The target is subunit B of a bacterial formylmethanofuran dehydrogenase, or possibly one domain of it. The site considered here is formed mainly by helices and neighbouring loops, and the binder is a 90-residue miniprotein.

Target sequence: MSVFTELVGNIKKRKNVLLLTGYLCDEMELGGRKLSDFAAQIALKLDLPVAATGSSAVPLKEKGVRATRKALAEMVNLTRFPYWGDPITAQRPEMMVFIGYPARMLKSVLPAVKGMETVVLGNMSMKDATFSLPDASLNQYQKNLESLIGSL

Starting binder sequence: SNSSDLSSEEVEDDSDGYKYVLRLTFDESDYEDISDEEEYFERIKEVLKDIFGDNVKVKKEDGKIHVYISENLLKKYGKDELVLWLRTLV

Predicted structure:
């Protein structure tokens, strides 16, 4: 069983999963594709709602994604209370999936996330995440995302 | 905040053993479509304090959110990186 098949299986076992897309989704290209295109494929294949940083929600909506503009600190704060007070999902997510955030930022932010599993789909492994893609060059990161998407 | 042009200003604000040297200001246009601005501000403030501690001080004044950056924090990450982070977090 591949690491990607296992990760996809873990995501699919959760009833409520939220994808969080950062600003690199609009700025990073992997093999000539915007990272937002990879994020959109993940959201569509898994039928996930998306909390998108800034104007990055617009390209995702144009691709048919259920994207809502949300500040990252706003979403992290919601995790820190026992109740769930935002309509982006009907219930508290069991898992948050991060794509398009700088690794140094996530290293500081992940410890503030409470009461749920975290998945980081980046090119640097995050020890504070429940699951993380391995350290990778940009070329290998592209292949990792393609393998993940192929396993959905 | 999706379209923020934040302003930055050098400051000199000493309190409780911290020297704040940079103030970043998010204009009210960045969050004018938020239905509960006070709740939004409190969410941002709590997370920033958890991440940065007292190296960040957050104030809301006249519809603007002001984030004060300590000298130590500025030296650790640099202005450009901190601006990018706060554009994402706020």
């Amino acid at each position: 069983m591949s690491v990607f098949t296992e990760l996809v299986g873990n995501i699919k076992k959760r009833k409520n999963v939220l994808l969080l897309t950062g600003y690199l989704c609009d700025e990073m290209e992997l093999g000539g594709r915007k990272l937002s295109d990879f994020a959109a494929q993940i959201a569509l294949k898994l039928d996930l709602p998306v909390a998108a940083t800034g104007s990055s929600a617009v390209p995702l909506k144009e691709k048919g994604v259920r994207a809502t503009r949300k500040a990252l600190a706003e979403m992290v704060n919601l995790t820190r209370f026992p109740y769930w007070g935002d309509p982006i999902t009907a219930q508290r997510p069991e898992m948050m999936v991060f794509i398009g955030y700088p690794a140094r930022m996530l290293k500081s932010v992940l410890p503030a996330v409470k009461g749920m599993e975290t998945v980081v789909l980046g090119n640097m492994s995050m020890k504070d995440a429940t699951f993380s893609l391995p350290d990778a060059s940009l070329n290998q990161y592209q292949k990792n995302l393609e393998s993940l998407i192929g396993s959905l | 905040s999706n379209s923020s042009d934040l302003s930055s200003e050098e400051v000199e604000d000493d309190s409780d053993g911290y020297k704040y040297v940079l103030r970043l200001t998010f204009d009210e246009s960045d969050y004018e479509d938020i239905s509960d601005e006070e709740e939004y501000f409190e969410r941002i403030k709590e997370v920033l304090k958890d991440i940065f501690g007292d190296n960040v001080k957050v104030k809301k004044e006249d519809g603007k959110i002001h984030v004060y950056i300590s000298e130590n924090l500025l030296k650790k990450y640099g202005k450009d990186e901190l601006v990018l982070w706060l554009r994402t977090l706020v």

All structures and outcomes below come from computation, and none has been checked by experiment. Each trial modifies the best design so far, called the reference, and is compared with it.

Trial 1 combines Asn2Ser in the binder's N-terminal loop, Ile44Phe in helix 1 and Lys76His in helix 2, and is predicted to bind worse. Neither the starting design nor the variant can be placed reliably on the target, so contacts offer no explanation.

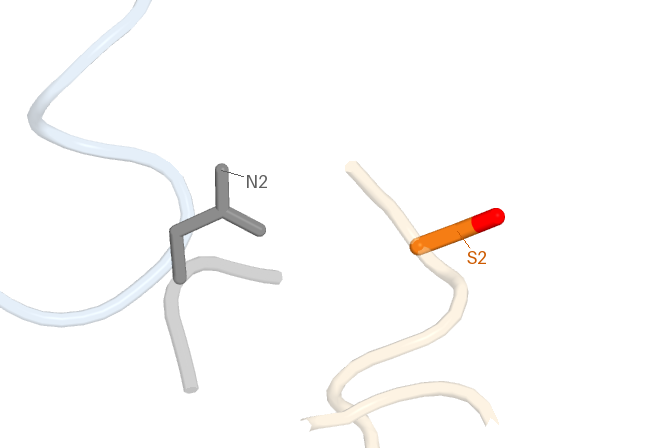
Asn2Ser, with no target residue nearby; close-ups show old side chains in gray, new ones in orange and target residues in blue. Here and below, any dashes link polar atoms that lie close in one sampled model; a bond that most other predictions lack is treated as absent in the text.

In trial 2, Glu81Lys reverses a charge in helix 3 and is also predicted to bind worse. The binding mode remains uncertain, leaving the cause open and the starting design as the reference.

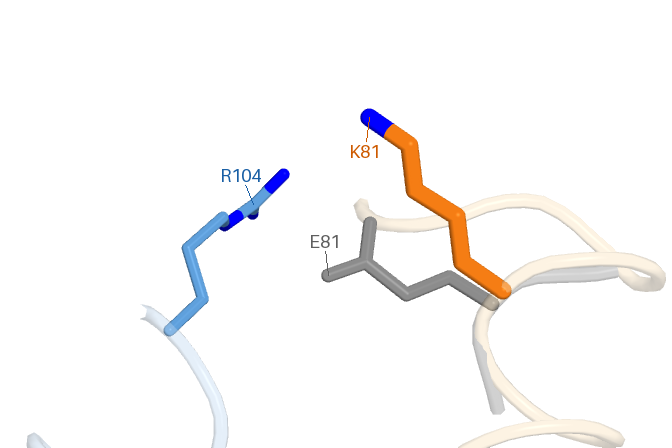
Glu81Lys with target Arg104.

Trial 3 introduces Leu84Lys in helix 3, and predicted binding is far better. The binder now has a defined position, with Lys84 lying against target Tyr23 and forming a salt bridge with Glu27. Lysine plausibly suits this spot because its hydrocarbon stem can cover the ring while its amine reaches the acid, which leucine cannot do. This variant becomes the reference.

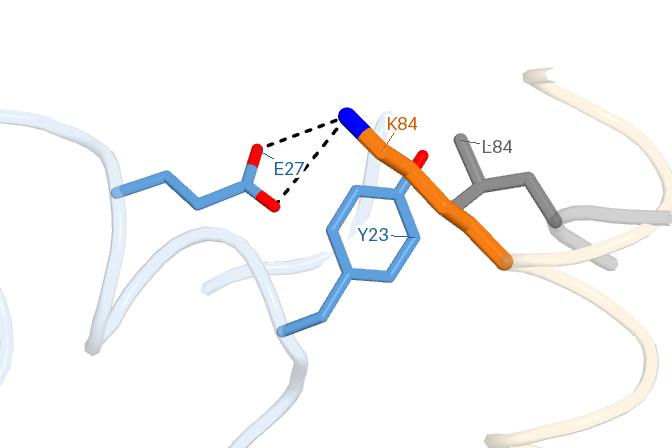
Leu84Lys with target Tyr23 and Glu27.

Trial 4 joins Tyr40Lys in helix 1, Arg87Glu in helix 3 and Val90Ala at the C-terminus, and is predicted to bind far worse. Tyr40 rests against target Glu74, whereas lysine only grazes it and Ala71. Positions 87 and 90 are marginal to the interface before and after. Binder Ile44 also loses Glu74 and Thr88 loses Gly54, despite new contacts elsewhere. No single substitution can be blamed.

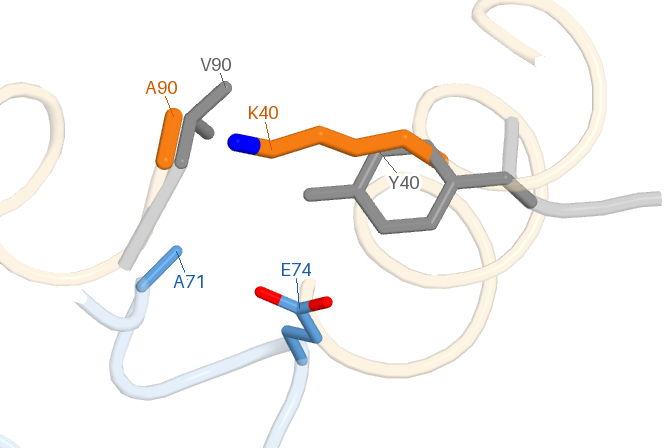
Tyr40Lys and Val90Ala with target Ala71 and Glu74.

With Tyr77Gly in helix 2, trial 5 is likewise expected to bind far worse. The tyrosine lies against target Arg104, while glycine makes no lasting contact. The binder shifts, and its Arg43 comes close to the like-charged target Arg80. Loss of the ring, and perhaps glycine's weakening of the helix, may underlie the decline.

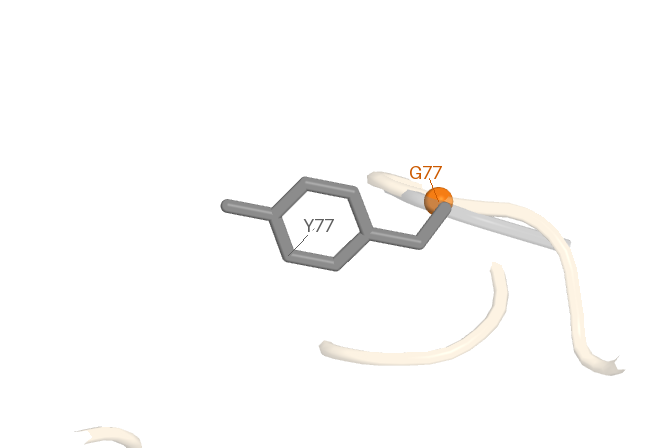
Tyr77Gly, with no target residue close enough to be drawn.

Trial 6 makes Tyr40Glu alone, and the prediction is far worse. The tyrosine's contact with target Glu74 gives way to a complex with no dependable arrangement. Repulsion between the two carboxylates is a reasonable explanation.

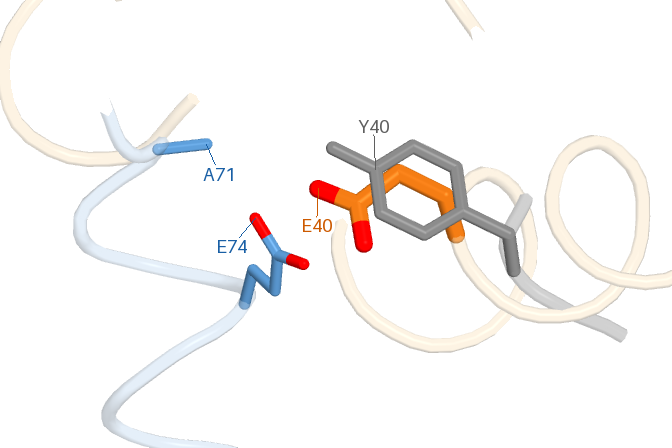
Tyr40Glu with target Ala71 and Glu74.

Trial 7 brings together Ile44Phe in helix 1 with Lys84Glu and Trp85Phe in helix 3, and is predicted to bind far worse. In the reference, Ile44 meets target Ala73 and Glu74, Lys84 meets Tyr23 and Glu27, and Trp85 meets Arg104 and Met105. The variant cannot be docked with confidence. An acid facing Glu27 is a likely liability, although its effect is not isolated.

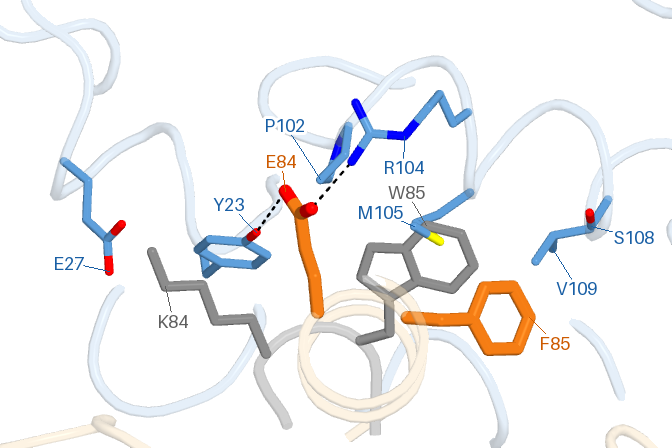
Trp85Phe and Lys84Glu with target residues including Tyr23, Glu27, Arg104 and Met105.

In trial 8, Thr88Asp in helix 3 gives a design predicted to bind better. Threonine touches target Thr53, Gly54, Leu72, Tyr101 and Met105. Aspartate keeps the last two contacts and a main-chain hydrogen bond with Leu72, reaches Gly22 and Tyr23, and adds hydrogen bonds to the Tyr23 backbone and Thr53. Its short carboxylate appears well matched to these donors. The reference now carries Lys84 and Asp88.

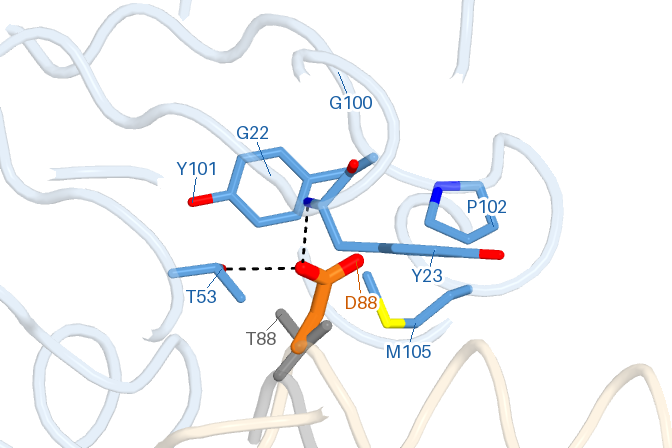
Thr88Asp with target residues including Gly22, Tyr23, Thr53, Tyr101 and Met105.

Trial 9 combines Glu46Lys in helix 1 with Lys84Ile and Leu89Ala in helix 3, and modelled binding is far worse. The substitutions remove the glutamate that hydrogen-bonds to target Asn77, the lysine lying on Tyr23, and the leucine nestled among Leu72, Ala73 and Met105. The binder's placement becomes uncertain, and any of the three could contribute.

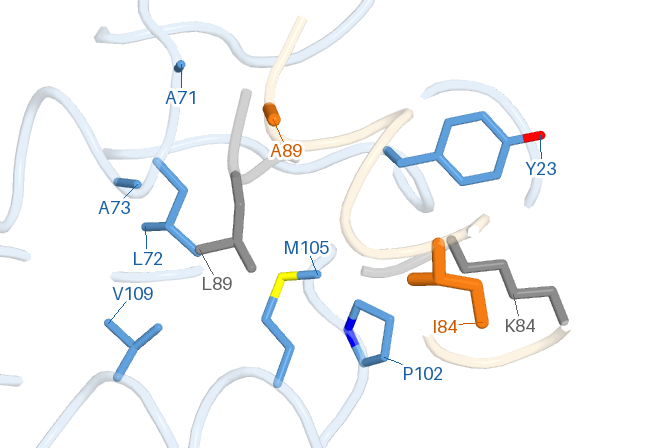
Leu89Ala and Lys84Ile with target residues including Tyr23, Leu72, Ala73 and Met105.

Leu82Ser, in helix 3, leaves the design of trial 10 predicted to bind far worse. Neither side chain engages the target consistently, yet binder Arg43 loses Leu78 and Glu46 loses its hydrogen bond to Asn77, while Tyr77 regains Arg104. The effect seems indirect: leucine may support the binder's own core in a way that small, polar serine cannot.

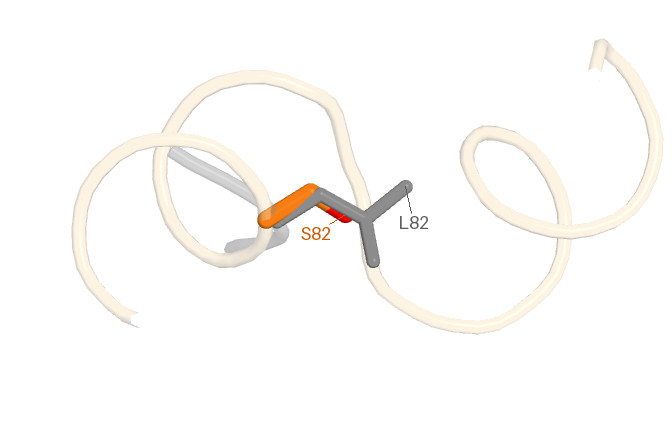
Leu82Ser, with no target residue close enough to be drawn.

Trial 11 makes Leu89Ala by itself, and is predicted to bind far worse. Leucine contacts target Leu72, Ala73 and Met105, and its main chain hydrogen-bonds to Ala73. With alanine, no reliable complex emerges, suggesting that a methyl group cannot fill this hydrophobic patch. This substitution could alone account for the outcome of trial 9.

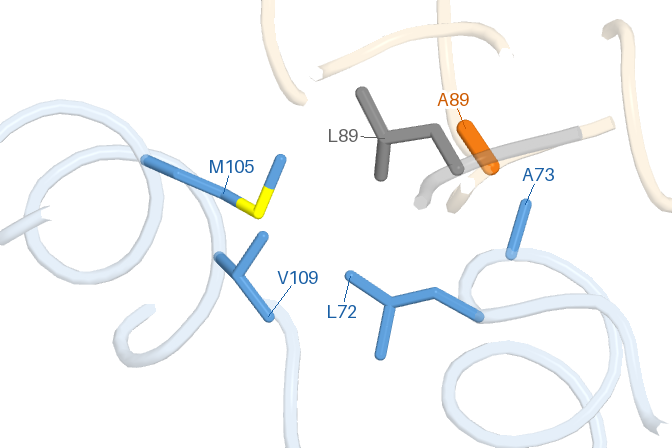
Leu89Ala with target Leu72, Ala73, Met105 and Val109.

Trial 12, Arg43Gln in helix 1, leaves predicted binding about the same. Glutamine still touches target Asn77 but lacks arginine's hydrogen bond to it and its contact with Leu78. Other losses are perhaps offset by gains, including binder Asp50 against Arg80 and a hydrogen bond from Glu81 to Tyr23. Arginine thus appears dispensable, though the reference is unchanged.

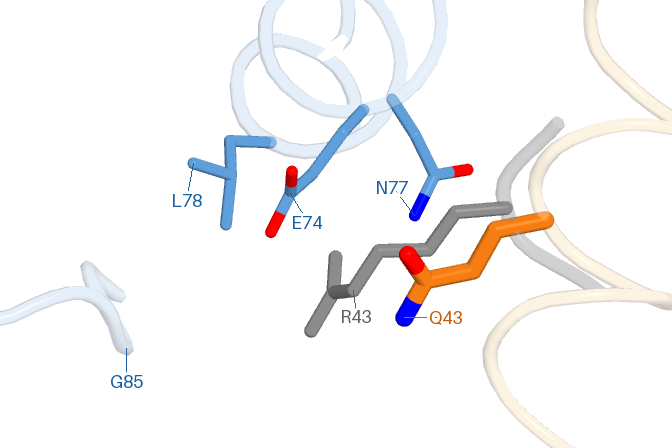
Arg43Gln with target residues including Glu74, Asn77 and Leu78.

In trial 13, Trp85Tyr in helix 3 is predicted to bind worse. Tryptophan spans target Pro102, Arg104 and Met105. Tyrosine retains only Met105 of these, while hydrogen-bonding to its backbone and to Ser108, and binder Asp88 loses its packing against Gly22 and Tyr23. Broad coverage by the indole seems to be worth more than the added polar bonds.

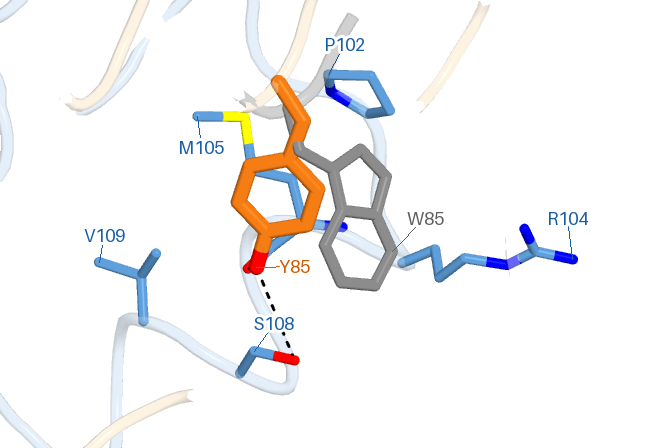
Trp85Tyr with target Pro102, Arg104, Met105, Ser108 and Val109.

Trial 14 combines Ser1Glu at the N-terminus, Val47Tyr in helix 1 and Trp85Ser, and is expected to bind far worse. Ser1 only brushes target Gly54 and Arg69, but Val47 sits against Ala73, Val76 and Asn77, where tyrosine may be too bulky. Serine also removes the indole covering Met105 and its neighbours. The variant has no well-defined binding mode, and these effects cannot be separated.

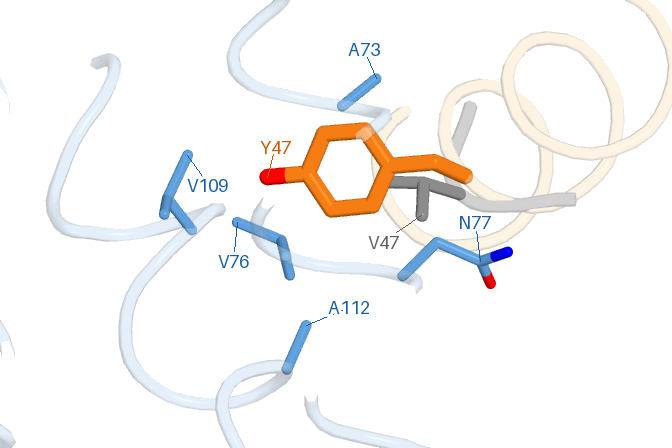
Val47Tyr with target residues including Ala73, Val76 and Asn77.

For trial 15, with Ser1Arg, Trp85Val and Asp88Tyr, the binding prediction is far worse. Beyond the peripheral change at Ser1, valine gives up the indole's reach, and tyrosine puts a large ring where aspartate bonds to target Tyr23 and Thr53. Either change might explain why the binder is no longer placed reliably.

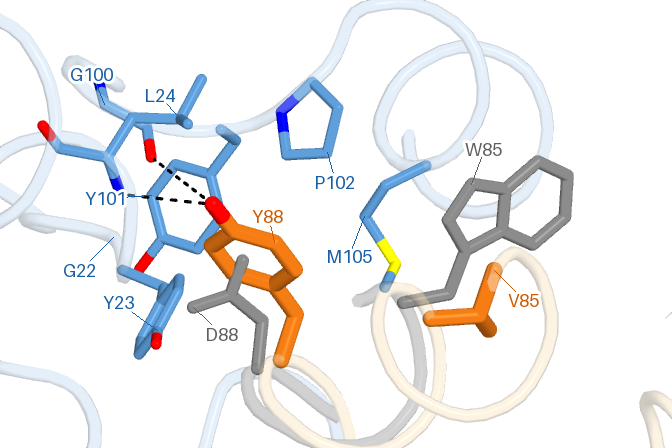
Asp88Tyr and Trp85Val with target residues including Gly22, Tyr23, Tyr101 and Met105.

Trial 16 makes Tyr40His, Arg43Ala and Val47Gly, all in helix 1, and is predicted to bind better. Histidine only skims target Glu74, where tyrosine rested on both it and Ala71. Alanine lies against Glu74 and Asn77, giving up arginine's hydrogen bond, and glycine retains only faint contact with Ala73 and Asn77. Elsewhere, binder Ser1 gains a hydrogen bond to Arg69, and Tyr31 and Ile44 reach Ala71. Smaller side chains may let the helix settle differently, but none can be credited individually. All three are kept.

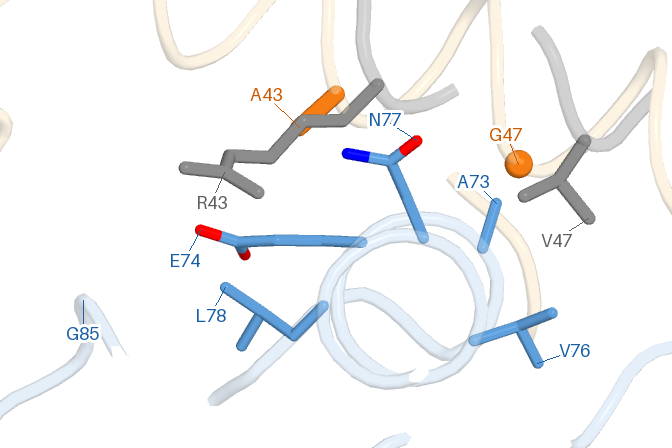
Arg43Ala and Val47Gly with target residues including Ala73, Glu74, Val76 and Asn77.

This design is the best overall. It carries Tyr40His, Arg43Ala, Val47Gly, Leu84Lys and Thr88Asp, has a confidently modelled interface, and is predicted to bind far better than the start.

Final binder sequence: SNSSDLSSEEVEDDSDGYKYVLRLTFDESDYEDISDEEEHFEAIKEGLKDIFGDNVKVKKEDGKIHVYISENLLKKYGKDELVKWLRDLV

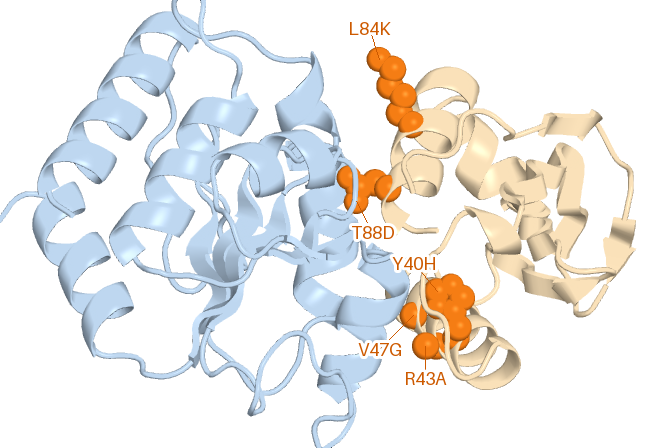
The final complex, with the target in pale blue, the binder in pale orange and side chains that differ from the start as orange spheres.

The predictions favor an interface carried by binder helix 3. Position 84 suits a long, positive side chain that meets target Tyr23 and Glu27, and position 85 a broad aromatic against Arg104 and Met105. Position 88 suits a short acid that bonds to Thr53 and the Tyr23 backbone, and position 89 a substantial hydrophobic residue among Leu72, Ala73 and Met105. Binder Tyr77 adds an aromatic contact with Arg104, while Leu82 probably supports the fold. Helix 1 accommodates small residues at 43 and 47 together with histidine at 40; it also supplies Asp50 to pair with target Arg80 and Ile51 to cover Val76 and Val109, although neither was varied.

The same predictions argue against an acid at binder position 40, a smaller ring at 85, glycine at 77, serine at 82 and alanine at 89. An acid at 84 and bulky rings at 47 or 88 also look unfavorable, though they appear only alongside other substitutions.